# Antibody variants against the iron-sulfur cluster assembly protein CyaY

The target was CyaY from Photobacterium profundum, a bacterial relative of frataxin.

Target sequence: MMNDTEFHKLVDHALMIIEEGIDESGADIESETTGNVLTLEFENRSQIVINRQEPLHELWLASKSGGYHFKYNNGEWHCTRSGEEFFALVKRECSVHAGETVDWS

Starting antibody Fv: VH: EVTLKESGPALVKPTQTLTLTCTFSGFSLATSKINAGWIRQPPGKALEWLANIFWDDDKYYNPSLKNRLTISKDTSKNQVVLTMTNMDPVDTATYYCAREEEVRFTVWGQGTMVTVSS VL: DIQMTQSPSSLSASVGDRVTITCLASEDLLGQLAWYQQKPGKAPKLLIYAADNLESGVPSRFSGSGSGTDYTLTISSLQPEDFATYYCQQTYTDVLTFGGGTKVEIK

All structures were predicted, and each outcome came from comparing modelled interfaces, with nothing measured. Antibody residues carry the prefix HC (heavy chain) or LC (light chain) and are numbered sequentially along each chain.

The starting design lay across the target's strands and the loop from T80 to G83. Its heavy chain surrounded target R81: HC F54, HC W55 and HC V103 packed against it, HC N35 and HC W55 hydrogen-bonded to its backbone, and HC E100 formed a salt bridge with it. On the strands, LC L30 rested on target V49 and A62, LC Q32 lay over G66 and G67, and LC Y92 and LC T93 met W60. LC D94 reached target H69 and R81. This design was the first running best.

1. LC Q32H was predicted to weaken binding greatly. In CDR-L1, the glutamine had packed against target A62, G66 and G67 and hydrogen-bonded to the backbone of S63 and G67. The histidine mutant could not be placed reliably. Glycines leave the main chain accessible to a slender amide, and a rigid ring probably could not reach it in the same way.

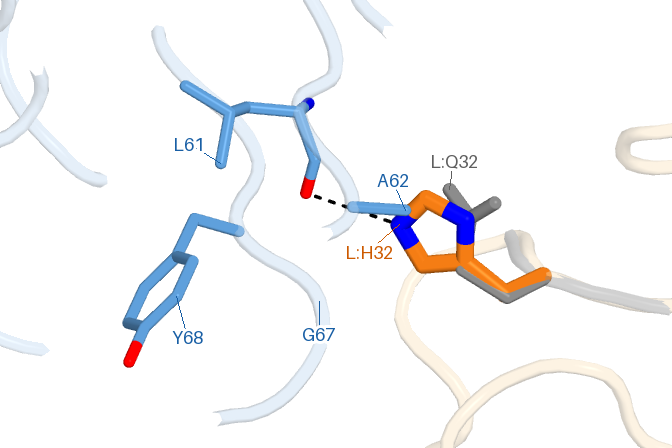
LC Q32H is shown with the old side chain in gray, the new one in orange, and target L61, A62, G67 and Y68 in blue. Only one of the repeated predictions is pictured each time, with dashes for its possible hydrogen bonds; the text counts only contacts that most of the models share.

2. LC L30Y/Q32F was a far poorer predicted binder than the start. Aromatic rings replaced both the leucine on target V49 and A62 and the nearby glutamine, and no dependable pose emerged. Phenylalanine cannot reproduce the amide's hydrogen bonds, a plausible cause, although the mutations were not separated.

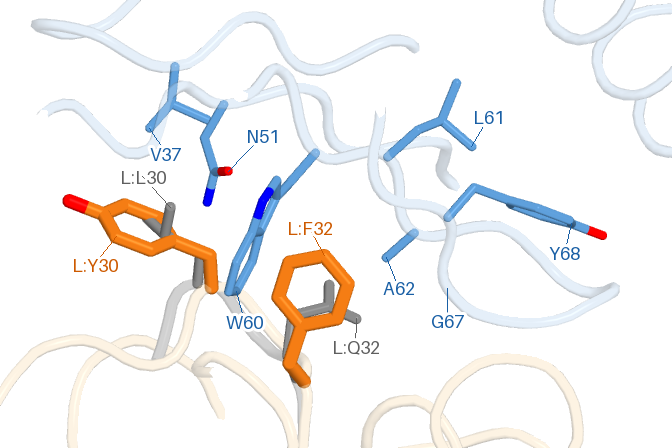
LC L30Y/Q32F is shown near target V37, W60, A62 and G67.

3. With LC Q32E, the modelled interface deteriorated sharply, leaving the antibody's position uncertain. Glutamate has nearly the shape of glutamine, but it is charged and cannot donate a hydrogen bond. This suggested that the target backbone around S63 and G67 called for the amide's chemistry as well as its size.

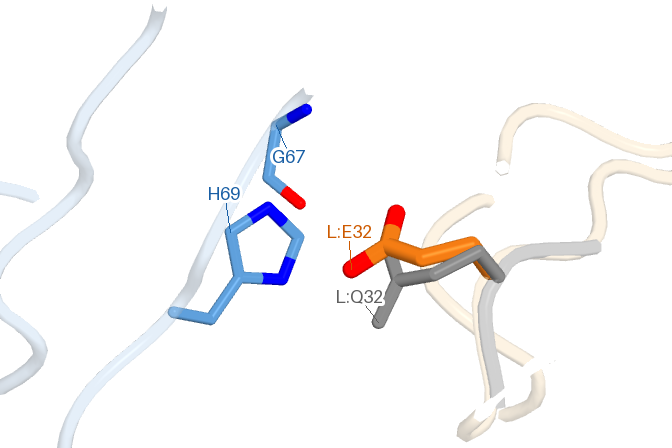
LC Q32E is shown with target G67 and H69.

4. LC L30T/Q32N was expected to be a much weaker binder, so the start remained the running best. The mutant had no trustworthy pose from which to read contacts. Asparagine kept the amide but, being a carbon shorter, may have fallen short of the target backbone, while threonine offered less nonpolar surface to target V49 and A62.

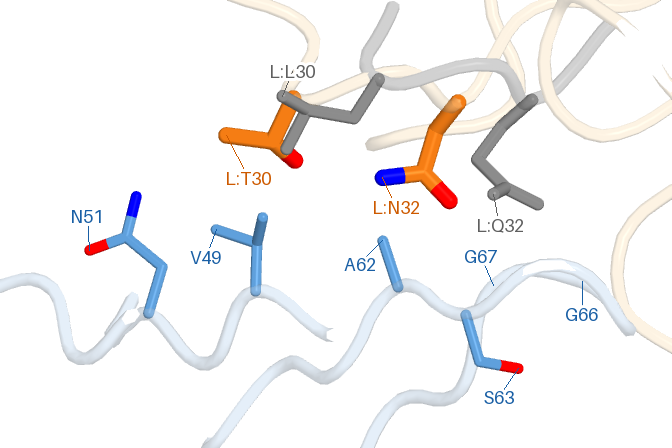
LC L30T/Q32N is shown beside target V49, A62, S63 and G67.

5. HC W55F/E102Q/V103L was predicted to strengthen binding greatly and became the running best. In CDR-H2, HC F55 still covered target R81, S82 and G83, without the tryptophan's backbone hydrogen bond. In CDR-H3, HC L103 stayed on R81, while HC Q102 made no consistent contact where glutamate had touched target Y68. Hydrogen bonds from HC K33 to target S82 and HC Y60 to target E58 disappeared, as did HC F54's packing on T80. These losses did not explain the gain. Removing a charge or fitting R81 more snugly may have helped, but no mutation was isolated.

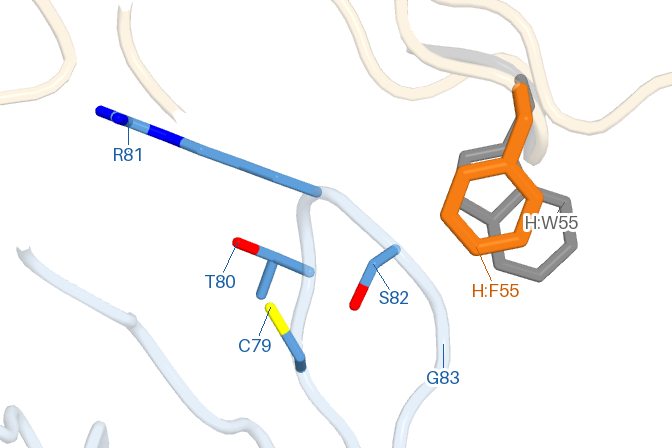
HC W55F is shown against target C79 through G83.

6. LC A50N/T93W made the modelled interface deteriorate severely. The CDR-L2 alanine had only grazed target K64, S65 and G66, and the CDR-L3 threonine had leaned on W60. With both enlarged, the complex had no reliable arrangement. Crowding at either site was a possible reason.

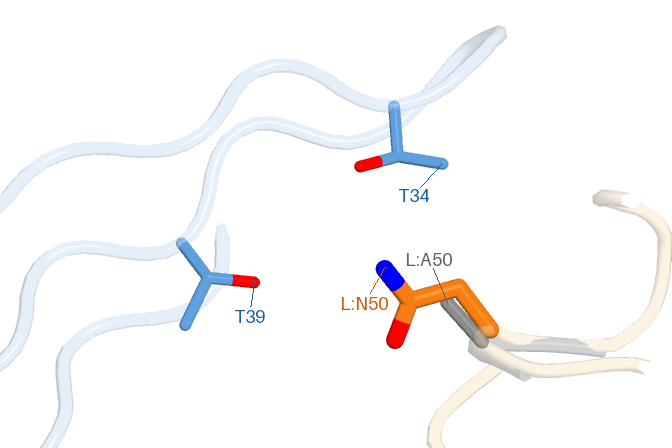
LC A50N is shown with target T34 and T39.

7. HC L103T/LC Q32S was a much poorer predicted binder than the running best. The leucine had packed against target R81, and the glutamine had covered G66 and G67 and bonded to the G67 backbone. Smaller polar side chains probably left gaps at both sites, though the pose was too uncertain to show this.

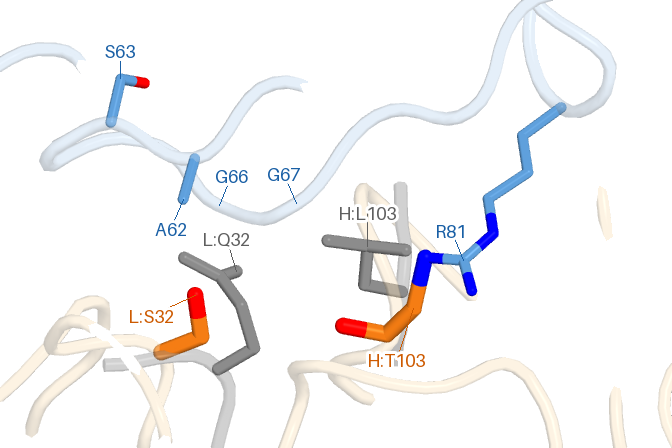
HC L103T/LC Q32S is shown with target S63, G66, G67 and R81.

8. HC S32N/LC L30F left predicted binding about the same and was not carried forward. Neither serine nor asparagine at HC 32, in CDR-H1, engaged the target steadily. LC F30 kept the contact with target V49 but lost A62. Elsewhere, HC K33 regained its bond to target S82 and HC F55 left G83. LC 30 thus appeared able to accommodate a ring.

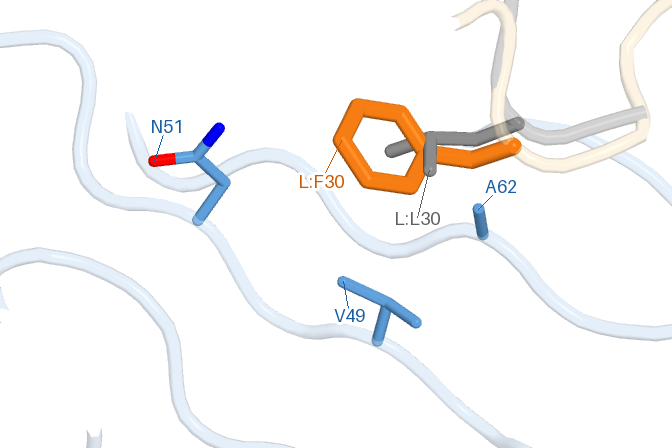
LC L30F is shown beside target V49, N51 and A62.

9. LC T91D was expected to be a weaker binder. This CDR-L3 threonine had scarcely reached target R81, whereas the aspartate made a backbone hydrogen bond with it. LC T93 gained a similar bond but lost its packing on target W60, and HC F54 regained T80. The added bonds may not have repaid the lost packing and the cost of bringing a charge into the interface.

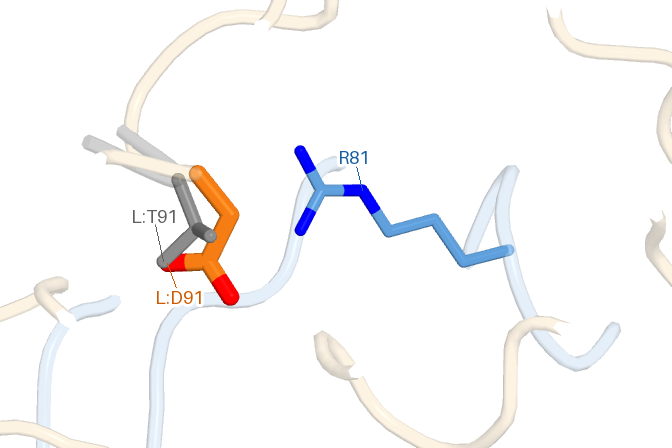
LC T91D is shown next to target R81.

10. LC T93Y/D94S was predicted to weaken binding drastically, and no convincing pose was found. The threonine had rested on target W60. The aspartate, despite lying near the like charge of target E58, had hydrogen-bonded to H69 and formed a salt bridge with R81. Losing those links, or forcing a tyrosine against W60, may have outweighed any relief from repulsion.

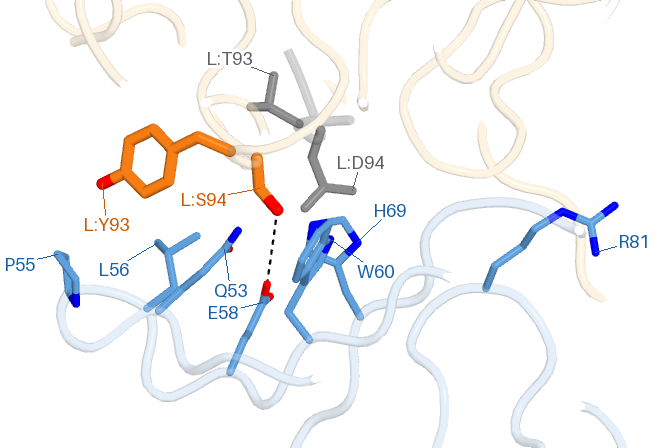
LC T93Y/D94S is shown with target E58, W60, H69 and R81.

11. LC L30W/N53Q was a poorer predicted binder. The tryptophan kept target V49 and exchanged A62 for V37. In CDR-L2, the glutamine merely packed against target K64, where asparagine had hydrogen-bonded to the backbone. That lost bond or the bulky indole may have been responsible. New contacts from HC K33, HC E100 and HC Q102 to target S82, R81 and G66, respectively, did not compensate.

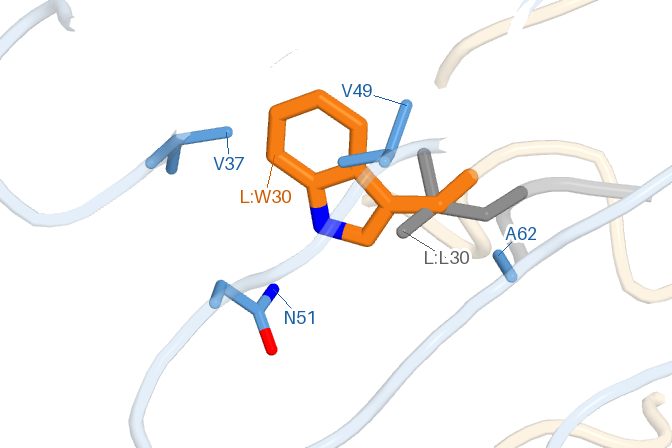
LC L30W is shown with target V37, V49, N51 and A62.

12. With LC L30M/Y92W, the modelled interface improved slightly, and this mutant became the running best. The methionine held target V49 but not A62. In CDR-L3, the tryptophan gave up the tyrosine's hydrogen bond to target N51, kept the backbone bond to H69, and spread its packing from W60 onto L61, A62 and G67. The broader ring plausibly suited this strand surface, though the methionine may have contributed.

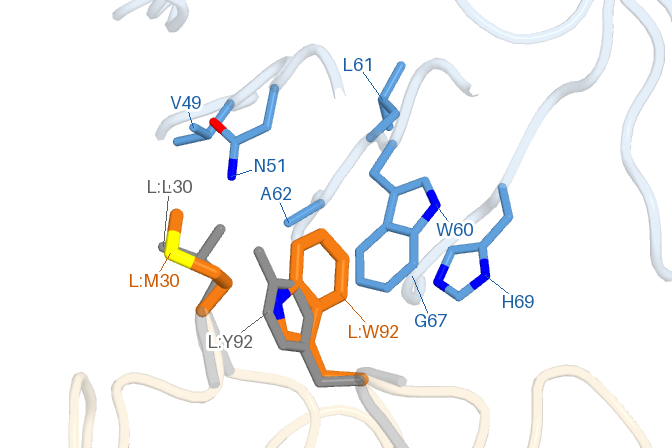
LC L30M/Y92W is shown against target V49, W60, L61, A62 and G67.

13. LC W92M was expected to be a far weaker binder. The indole had spanned target W60, L61, A62 and G67, and without it the antibody had no well-defined placement. Methionine is hydrophobic but narrow and flexible, so this single change suggested that the site needed a broad, flat ring.

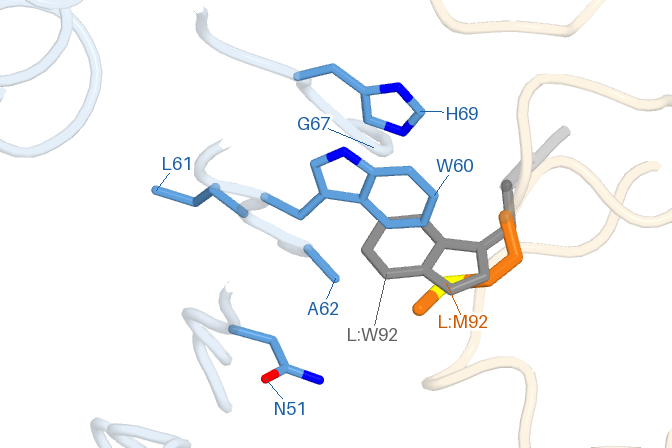
LC W92M is shown near target W60, L61, A62 and H69.

14. HC Q102E/LC W92Y, which restored two starting residues, was predicted to weaken binding greatly. In the running best, HC Q102 had packed on target Y68 and R81, but glutamate only brushed Y68. The tyrosine kept target W60 and H69 while losing L61, A62 and G67. LC Q32 also lost its bond to target S63 and LC T93 left W60, although HC E100 and LC T93 gained links to R81. Since the tryptophan had arrived with only a slight gain, the glutamate probably shared the blame.

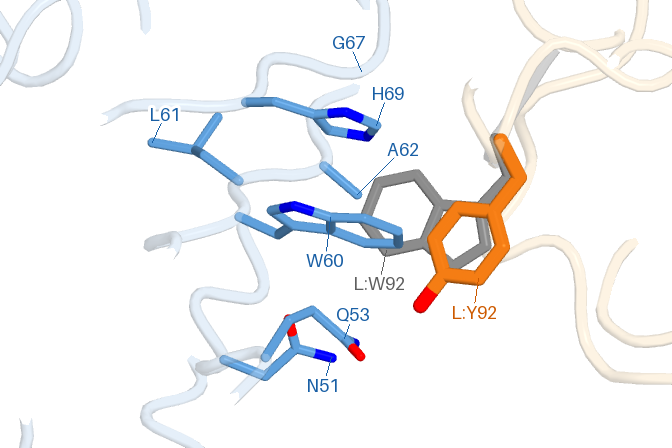
LC W92Y is shown with target N51, W60, A62 and H69.

15. HC Q102L with LC M30Y/Y49Q was a comparable predicted binder, and the running best stayed. The leucine kept target Y68 but not R81, the tyrosine took over the contact with target V49, and framework residue LC Q49 remained at the fringe, near target S65 and G66. Other changes may have cancelled out: HC E100 gained a salt bridge to target R81 as HC D58 lost its own to K71, and LC Q32 traded a bond to target G66 for packing on A62.

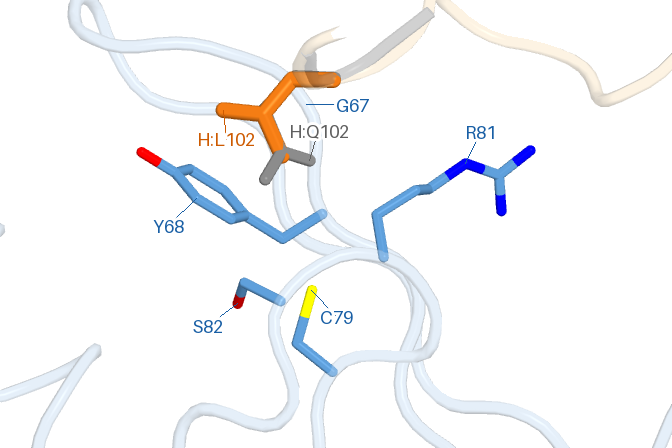
HC Q102L is shown beside target Y68, C79 and R81.

16. HC L103F was a better predicted binder and became the running best. The leucine had packed only on target R81, while the phenylalanine reached H69 as well. As the sole mutation, it could be credited with the gain. Aromatic faces pack well against arginine and histidine, which probably made the ring a good bridge between them.

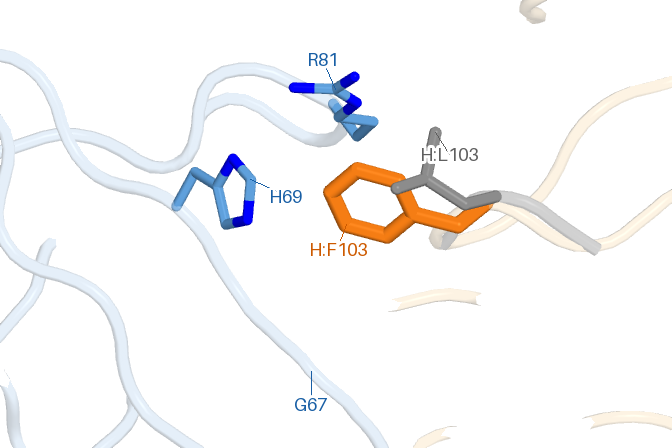
HC L103F is shown with target G67, H69 and R81.

17. HC Q102M made no appreciable difference to predicted binding and was not kept. Glutamine had touched only target Y68 in the running best, and methionine added C79 and R81, while the salt bridge from HC D58 to target K71 was lost. Either these changes offset each other or extra packing here was worth little.

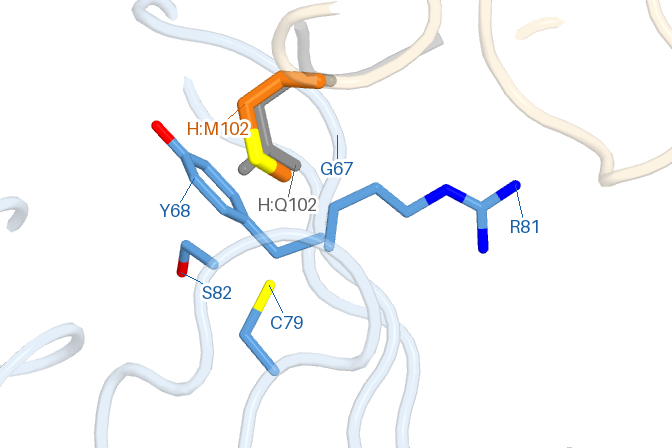
HC Q102M is shown near target Y68, C79 and R81.

18. With HC N35Q/E100Q/F103Y, the modelled interface deteriorated. In CDR-H1, HC Q35 kept the bond to the target R81 backbone and added packing. HC Q100 lost a marginal contact with R81, and HC Y103 held R81 but lost H69. The salt bridges of HC D58 and LC D94 also went, although HC Q102, LC M30 and LC D52 gained interactions with target Y68, A62 and K64, respectively. Extra bulk around R81 may have disturbed the fit, but no single mutation could be blamed.

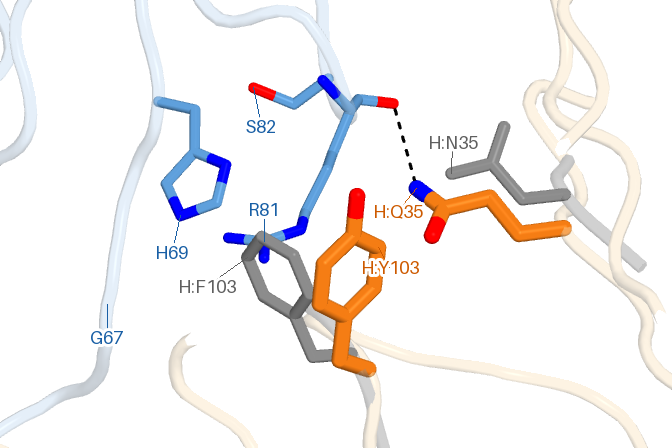
HC N35Q/F103Y is shown with target G67, H69, R81 and S82.

19. HC Q102I left the modelled interface essentially as good as before, and the glutamine was retained. Isoleucine rested on target Y68 just as glutamine had. Together with the leucine and methionine mutants, this suggested that the position accepted a range of uncharged side chains.

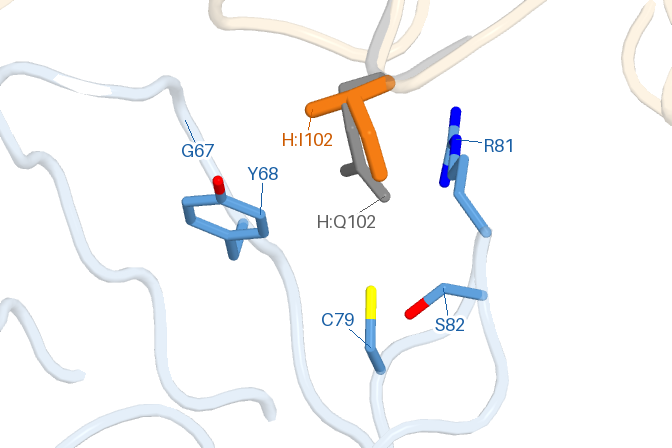
HC Q102I is shown with target G67, Y68, C79 and R81.

The best design overall was mutant 16, carrying HC W55F/E102Q/V103F and LC L30M/Y92W relative to the start. It was expected to be a far stronger binder than the starting design, and its interface was predicted with confidence.

Final sequence: VH: EVTLKESGPALVKPTQTLTLTCTFSGFSLATSKINAGWIRQPPGKALEWLANIFFDDDKYYNPSLKNRLTISKDTSKNQVVLTMTNMDPVDTATYYCAREEQFRFTVWGQGTMVTVSS VL: DIQMTQSPSSLSASVGDRVTITCLASEDLMGQLAWYQQKPGKAPKLLIYAADNLESGVPSRFSGSGSGTDYTLTISSLQPEDFATYYCQQTWTDVLTFGGGTKVEIK

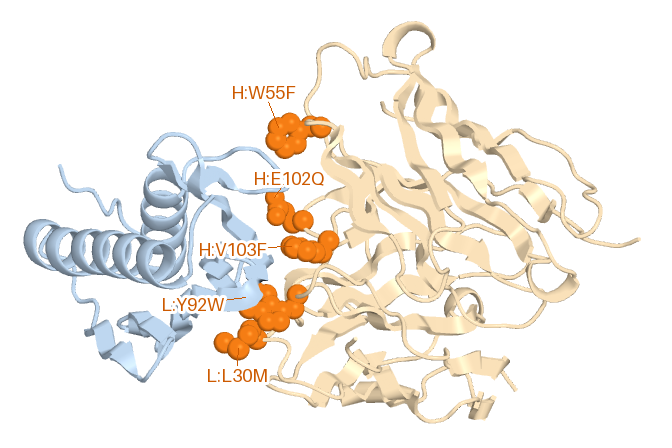
The whole final complex is shown with the target in pale blue, the antibody in pale orange, and side chains that differ from the start as orange spheres.

Against this target, the predictions favored aromatic packing around R81, supplied by HC F54, HC F55 and HC F103, the last also reaching target H69. Polar contacts accompanied it, from HC N35 to the R81 backbone and from LC D94 to H69 and R81. On the strands, they favored glutamine at LC 32 to bond with the backbone of target S63 and G67, and a broad aromatic at LC 92, tryptophan in the best design, to cover W60, L61, A62 and G67. There was more freedom at LC 30, where several hydrophobic side chains met target V49, and at HC 102, where uncharged ones met Y68.

The predictions argued against replacing LC Q32, putting methionine at LC 92 or adding aspartate at LC 91. With less certainty, because the mutations came in combinations, they also disfavored glutamate at HC 102, threonine or tyrosine at HC 103, large rings at LC 93, and the loss of LC N53 or LC D94.